Side-chain swaps in a minibinder against ribosomal protein mL53

The target was large ribosomal subunit protein mL53 from Thalassiosirophycidae.

Target sequence: MPLKVTKDMSSHLIKYIRTVDISFNPFDMRTRSARELLRQINVDRYRRANPKLKIKTNILSTPHAPSVKFAFVDGTDKNFDSKEFLADEMLMDVWRTAMKMDDDFELEGKNVEDM

Starting minibinder sequence: MEKYLEVFEIYVYDEEDKKNYKVYVLFEADEDYSAILFARIEGIDIYVYAQIDTEDYDEDEIDEIKELLIKKIKKLIKKILKKLRNQ

Every structure and every verdict on binding here came from computational prediction, and none was measured.

The first variant carried L5K, in the binder's first strand, and was predicted to improve binding. The leucine had made no consistent contact with the target. The lysine sat near target R35, a pairing of like charges that would normally be unfavorable, while another such pairing, between binder E28 and target E36, disappeared. That relief may have helped, but the contacts did not clearly explain the gain. This variant became the working design.

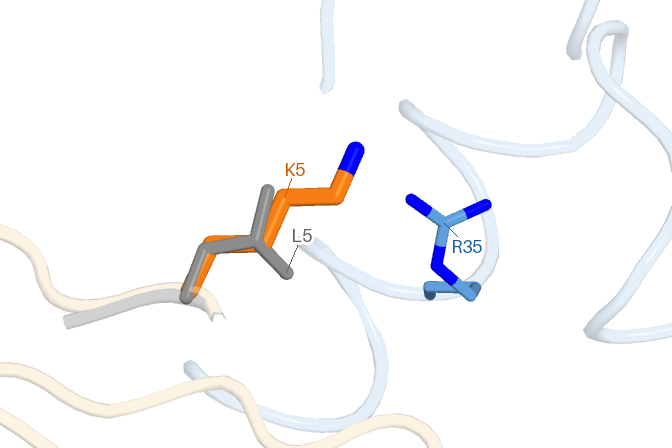
L5K beside target R35, with the old side chain in gray, the new one in orange and the target in blue. Each close-up shows one of several predicted models, with close polar atoms joined by dashes; the description keeps to bonds found in a majority of the models.

The next variant combined S34W in the third strand with Y47L and E55D in loops, and it scored far below the working design. Binder S34 had formed backbone hydrogen bonds with target R39, Y47 had rested against target F27, I59 and S61, and E55 had made salt bridges to target K7 and R45. After the swaps, the binder could not be placed reliably on the target. With three parts of the interface altered together, no single swap could be blamed, and none was kept.

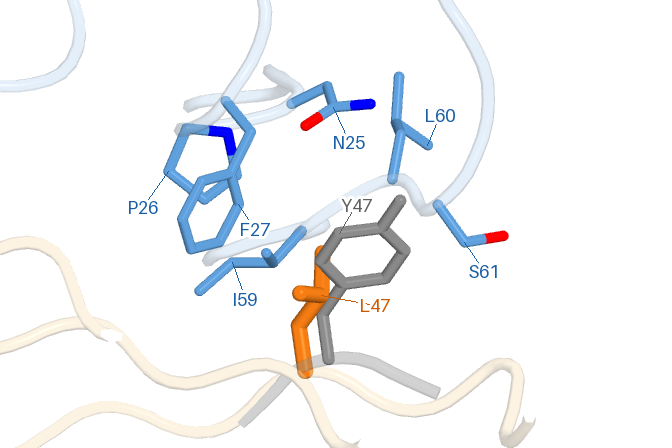
The Y47L swap, with target N25, P26, F27, I59, L60 and S61.

F38Y, in the third strand, was predicted to stabilize the complex. The phenylalanine had lain against target F24, P26, F27, R35 and L38, and the tyrosine retained all of these except L38. Elsewhere, binder E28 settled against target R35, while binder D30 lost its close packing with target R39. Tyrosine preserved an aromatic ring on this largely nonpolar patch, and its hydroxyl may have suited the polar rim, although no new hydrogen bond appeared. The swap joined L5K in the working design.

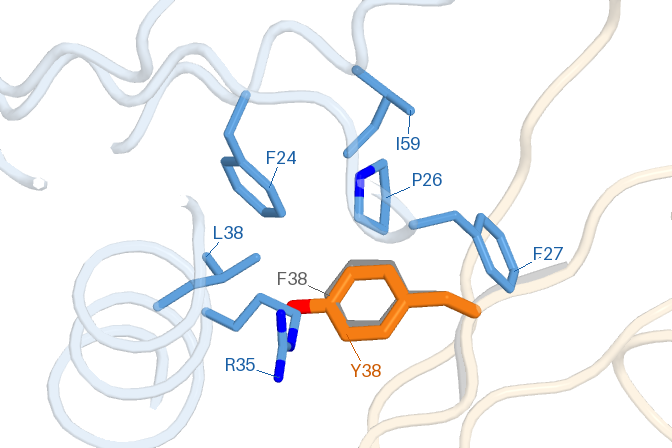
F38Y among target F24, P26, F27, R35, L38 and I59.

With Y33R, in the loop before the third strand, the modelled interaction became much weaker. The tyrosine had leaned on target Q40, whereas the arginine variant yielded no trustworthy bound arrangement. The flat ring may have been needed to seat this loop, and a positive charge near target R39 could have added to the cost. Y33 stayed.

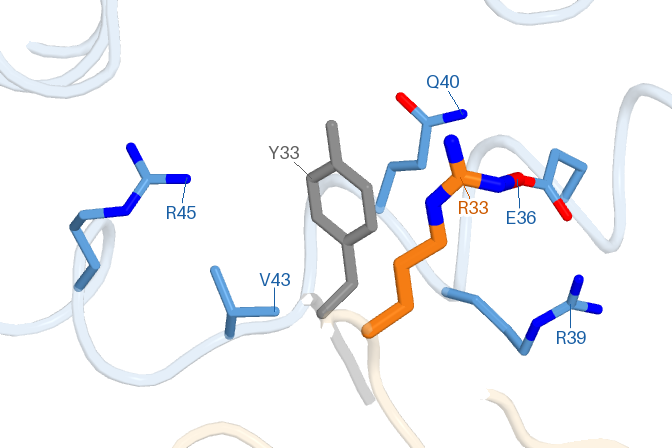
Y33R, shown with target E36, R39, Q40, V43 and R45.

Y49W, in the fourth strand, scored about level with the working design. The tyrosine had touched target T57 and I59 and hydrogen-bonded to T57. Tryptophan kept both neighbors and also reached target L38, but the hydrogen bond was lost, as was one from binder Q51 to the backbone of target L38. Extra nonpolar contact plausibly offset the missing polar bonds. The swap was not carried forward.

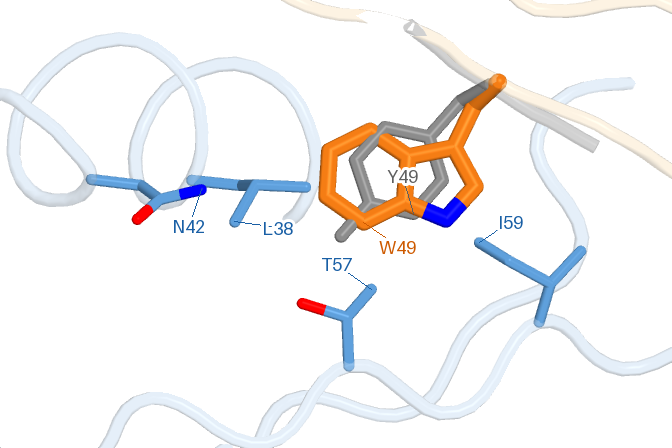
Y49W alongside target L38, N42, T57 and I59.

Farther along the fourth strand, D53E was predicted to impair binding severely. The aspartate had sat against target V43 and D44, hydrogen-bonding to the D44 backbone despite their shared negative charge. Glutamate contacted target N42, V43 and R47, formed a salt bridge with R47 and made a backbone-to-backbone bond with D44, whose charge remained close. Binder E55 also gained contact with target V43, and binder D56 paired with target K7.

These apparent gains did not explain the result. The longer side chain may have shifted this end of the binder into a poorer fit, and added contacts were evidently no guarantee of a better prediction. The working design kept D53.

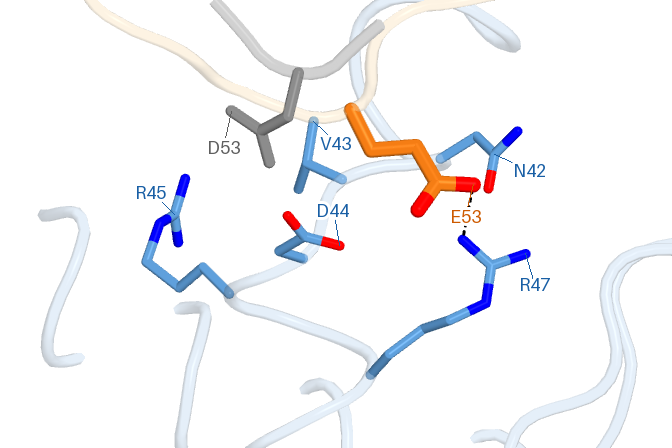
D53E with target N42, V43, D44, R45 and R47.

The variant with E55Q, in the loop after the fourth strand, scored below the working design. The glutamate had formed a salt bridge with target R45, which glutamine only grazed. Because the two side chains are nearly the same size, the loss of negative charge was the likely cause. The swap was dropped.

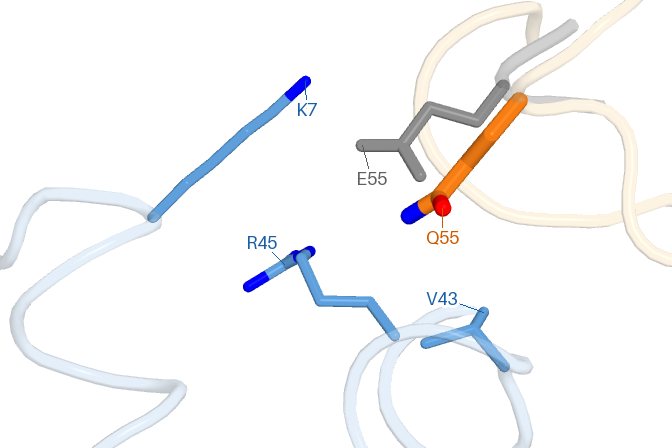
E55Q near target K7, V43 and R45.

At the same position, E55R was predicted to destabilize the complex greatly. In place of the salt bridge to target R45, it put a positive charge close to both K7 and R45 of the target. A new hydrogen bond from binder Y47 to the backbone of target S61 did not make up for it. The decline from acidic to neutral to basic suggested that this part of the target favored a negative partner, and E55 was retained.

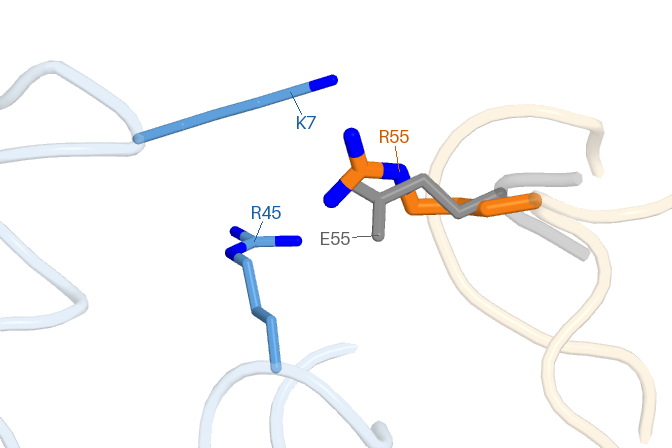
E55R near target K7 and R45.

D53S, back in the fourth strand, left predicted binding essentially unchanged. Serine kept the contacts with target V43 and D44 and the hydrogen bond to the D44 backbone, without bringing two acids together. Binder E55 additionally met target V43 and bonded to the backbones of target D44 and R45. Set beside D53E, this suggested that a short polar side chain mattered more at binder position 53 than charge did. The working design stayed as it was.

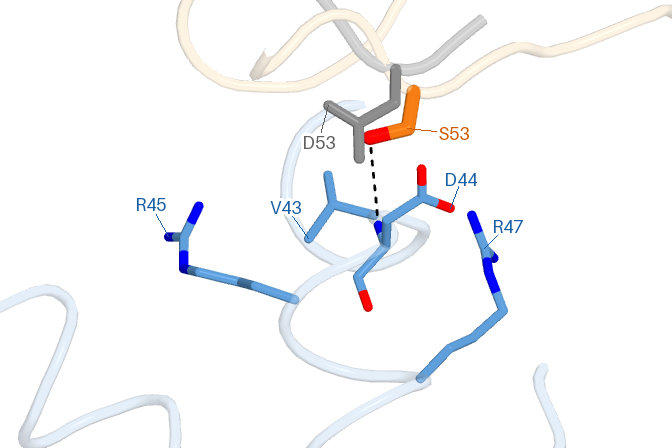
D53S with target V43, D44, R45 and R47.

Another variant brought together K3G, Y24E and A39V, in the first, second and third strands respectively, and scored about the same as the working design. Binder K3 had been close to the like-charged target R39, and glycine made no lasting contact. Binder positions 24 and 39 only brushed target F27, both before and after. The swaps may each have been mild, or their effects may have cancelled. None was adopted.

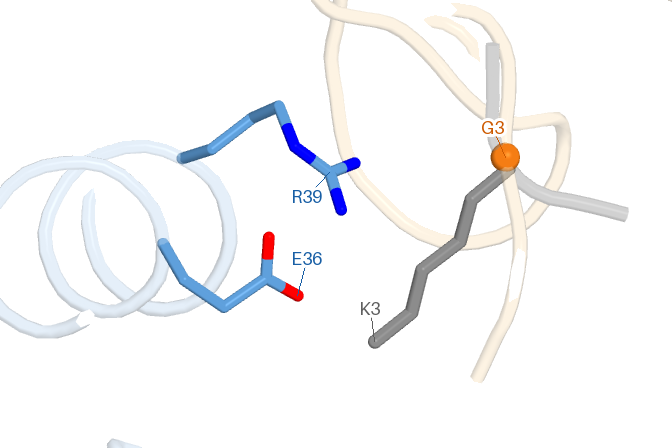
The K3G swap, with target E36 and R39.

Y38I, in the third strand, made the modelled interaction far weaker. The tyrosine had covered target F24, P26, F27 and R35, and with isoleucine no dependable complex emerged. Isoleucine is hydrophobic too, but it is shorter and branches near the backbone. Since both phenylalanine and tyrosine had supported a complex, the patch appeared to need the reach and flat face of an aromatic ring. Y38 remained.

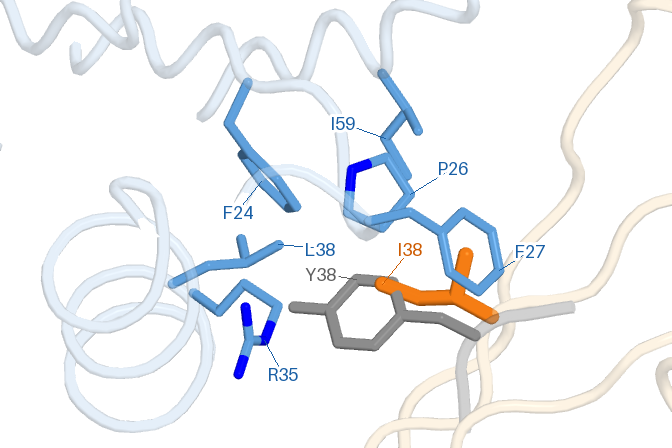
Y38I among target F24, P26, F27, R35, L38 and I59.

The second-strand swap D30Y was predicted to impair binding sharply. The aspartate had formed a salt bridge with target R39, though it also lay near the acidic target E36. The tyrosine variant's position on the target was too uncertain for its contacts to be read. Losing the charge pair, adding a bulky ring, or both could have been responsible. D30 was kept.

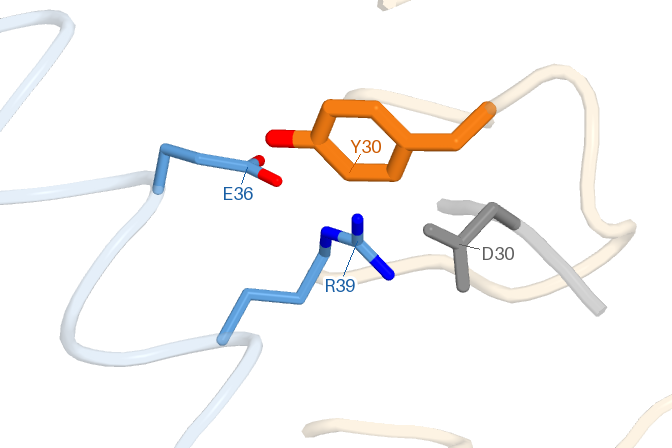
D30Y beside target E36 and R39.

Y47L, now made alone in the loop before the fourth strand, scored on a par with the working design. Leucine touched the same target residues as tyrosine had, namely P26, F27, I59 and S61, so nonpolar bulk seemed sufficient here without a ring. This pointed toward S34W, E55D or the combination as the source of the earlier three-swap loss, although the working design had since acquired F38Y. Y47 stayed in place.

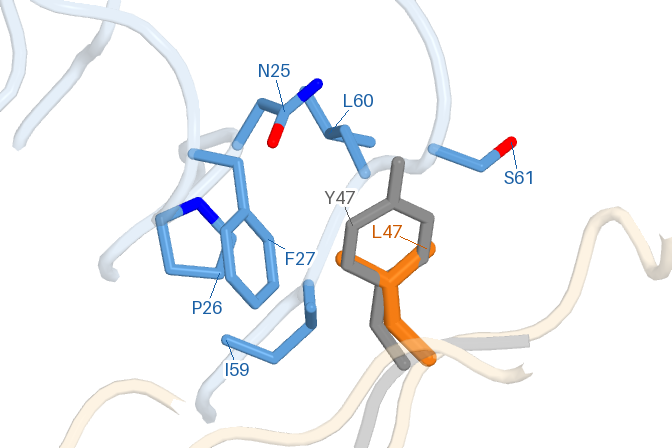
Y47L with target N25, P26, F27, I59, L60 and S61.

A variant with M1D at the amino terminus, D45P in the loop before the fourth strand and I52E within that strand was predicted to improve binding. Binder positions 1 and 52 had no persistent target contact in either form. Binder D45 had only skimmed target S61, whereas P45 hydrogen-bonded to it through its backbone, and binder D30 regained its packing against target R39. Proline restricts the backbone and may have held its carbonyl toward the target, but no variant separated that effect from the other two swaps. All three entered the working design.

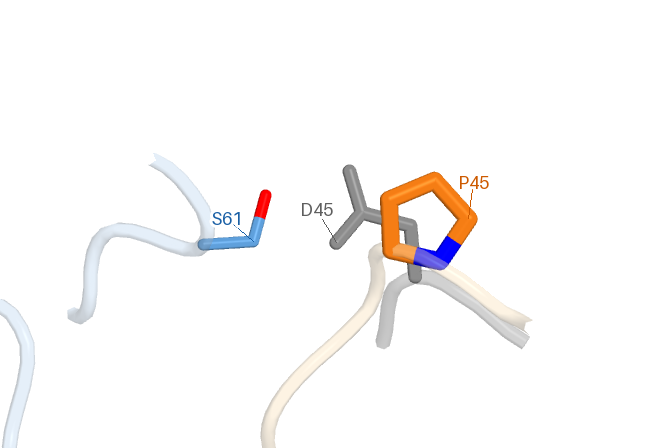
The D45P swap beside target S61.

Y33L, in the loop before the third strand, scored far below this updated working design. Leucine still touched target Q40, as tyrosine had. However, target R39 lost its packing with binder D30 and a hydrogen bond from the backbone of binder S34, and binder Y38 lost contact with target I59. Together with Y33R, this suggested that the tyrosine helped position the neighboring strands, a role larger than its one direct partner implied. The swap was discarded.

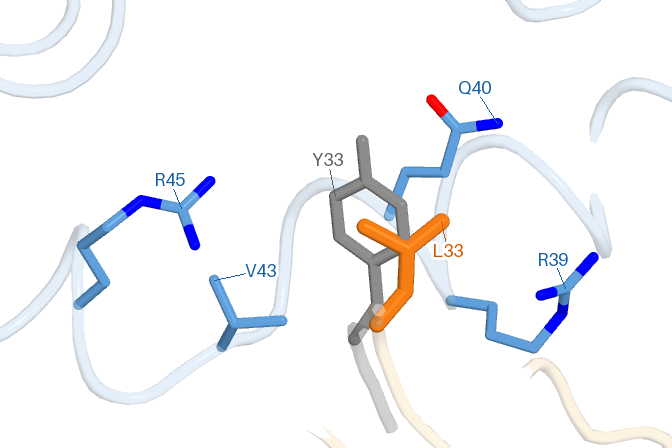
Y33L, shown with target R39, Q40, V43 and R45.

A39E, in the third strand, was predicted to destabilize the complex severely. The alanine had made only glancing contact with target F27, and the glutamate variant could not be assigned a reliable binding position. So slight a contact did not account for the loss. Valine had been tolerated here in the company of two other swaps, so a charge in nonpolar surroundings may have disturbed the binder's fold or its fit to the target. A39 was retained.

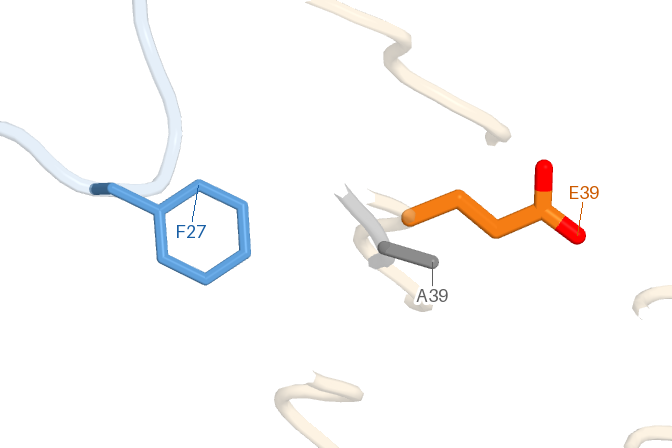
A39E near target F27, with the variant laid onto the earlier design's pose.

The best design overall carried M1D, L5K, F38Y, D45P and I52E. It scored far above the starting design, and its interface was predicted with confidence.

Final sequence: DEKYKEVFEIYVYDEEDKKNYKVYVLFEADEDYSAILYARIEGIPIYVYAQEDTEDYDEDEIDEIKELLIKKIKKLIKKILKKLRNQ

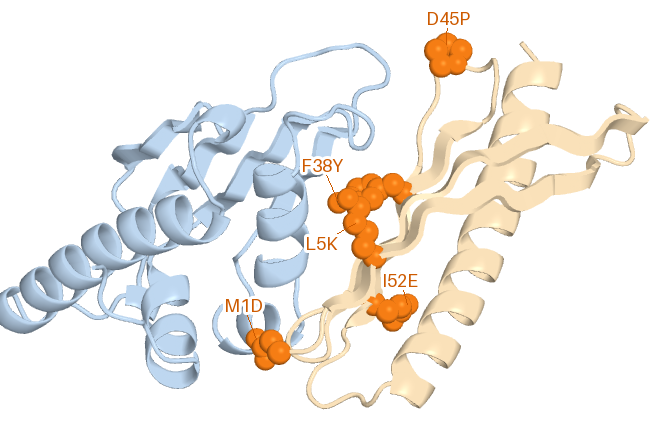
The whole final complex, with the target in pale blue, the binder in pale orange and the side chains that differ from the start as orange spheres.

Taken together, the predictions favored a binder that covered the target's nonpolar patch at F24, P26, F27 and I59. Binder position 38 needed an aromatic ring, with tyrosine ahead of phenylalanine, while position 47 accepted tyrosine or leucine and position 49 tyrosine or tryptophan. Around target R39 and Q40, they favored an aspartate at binder position 30 and a tyrosine at 33, next to the backbone hydrogen bonds of binder S34. Near target D44 and R45, they favored a short polar residue at binder position 53 and a glutamate at 55. Lysine at binder position 5 helped for unclear reasons, and proline at 45 was supported only as part of a group. Binder L26, E28, I36, R40 and Q51 also lined the interface but were never varied.

The predictions argued against isoleucine at binder position 38, arginine or leucine at 33, tyrosine at 30, the longer acid at 53, a neutral or positive residue at 55, and a negative charge at 39.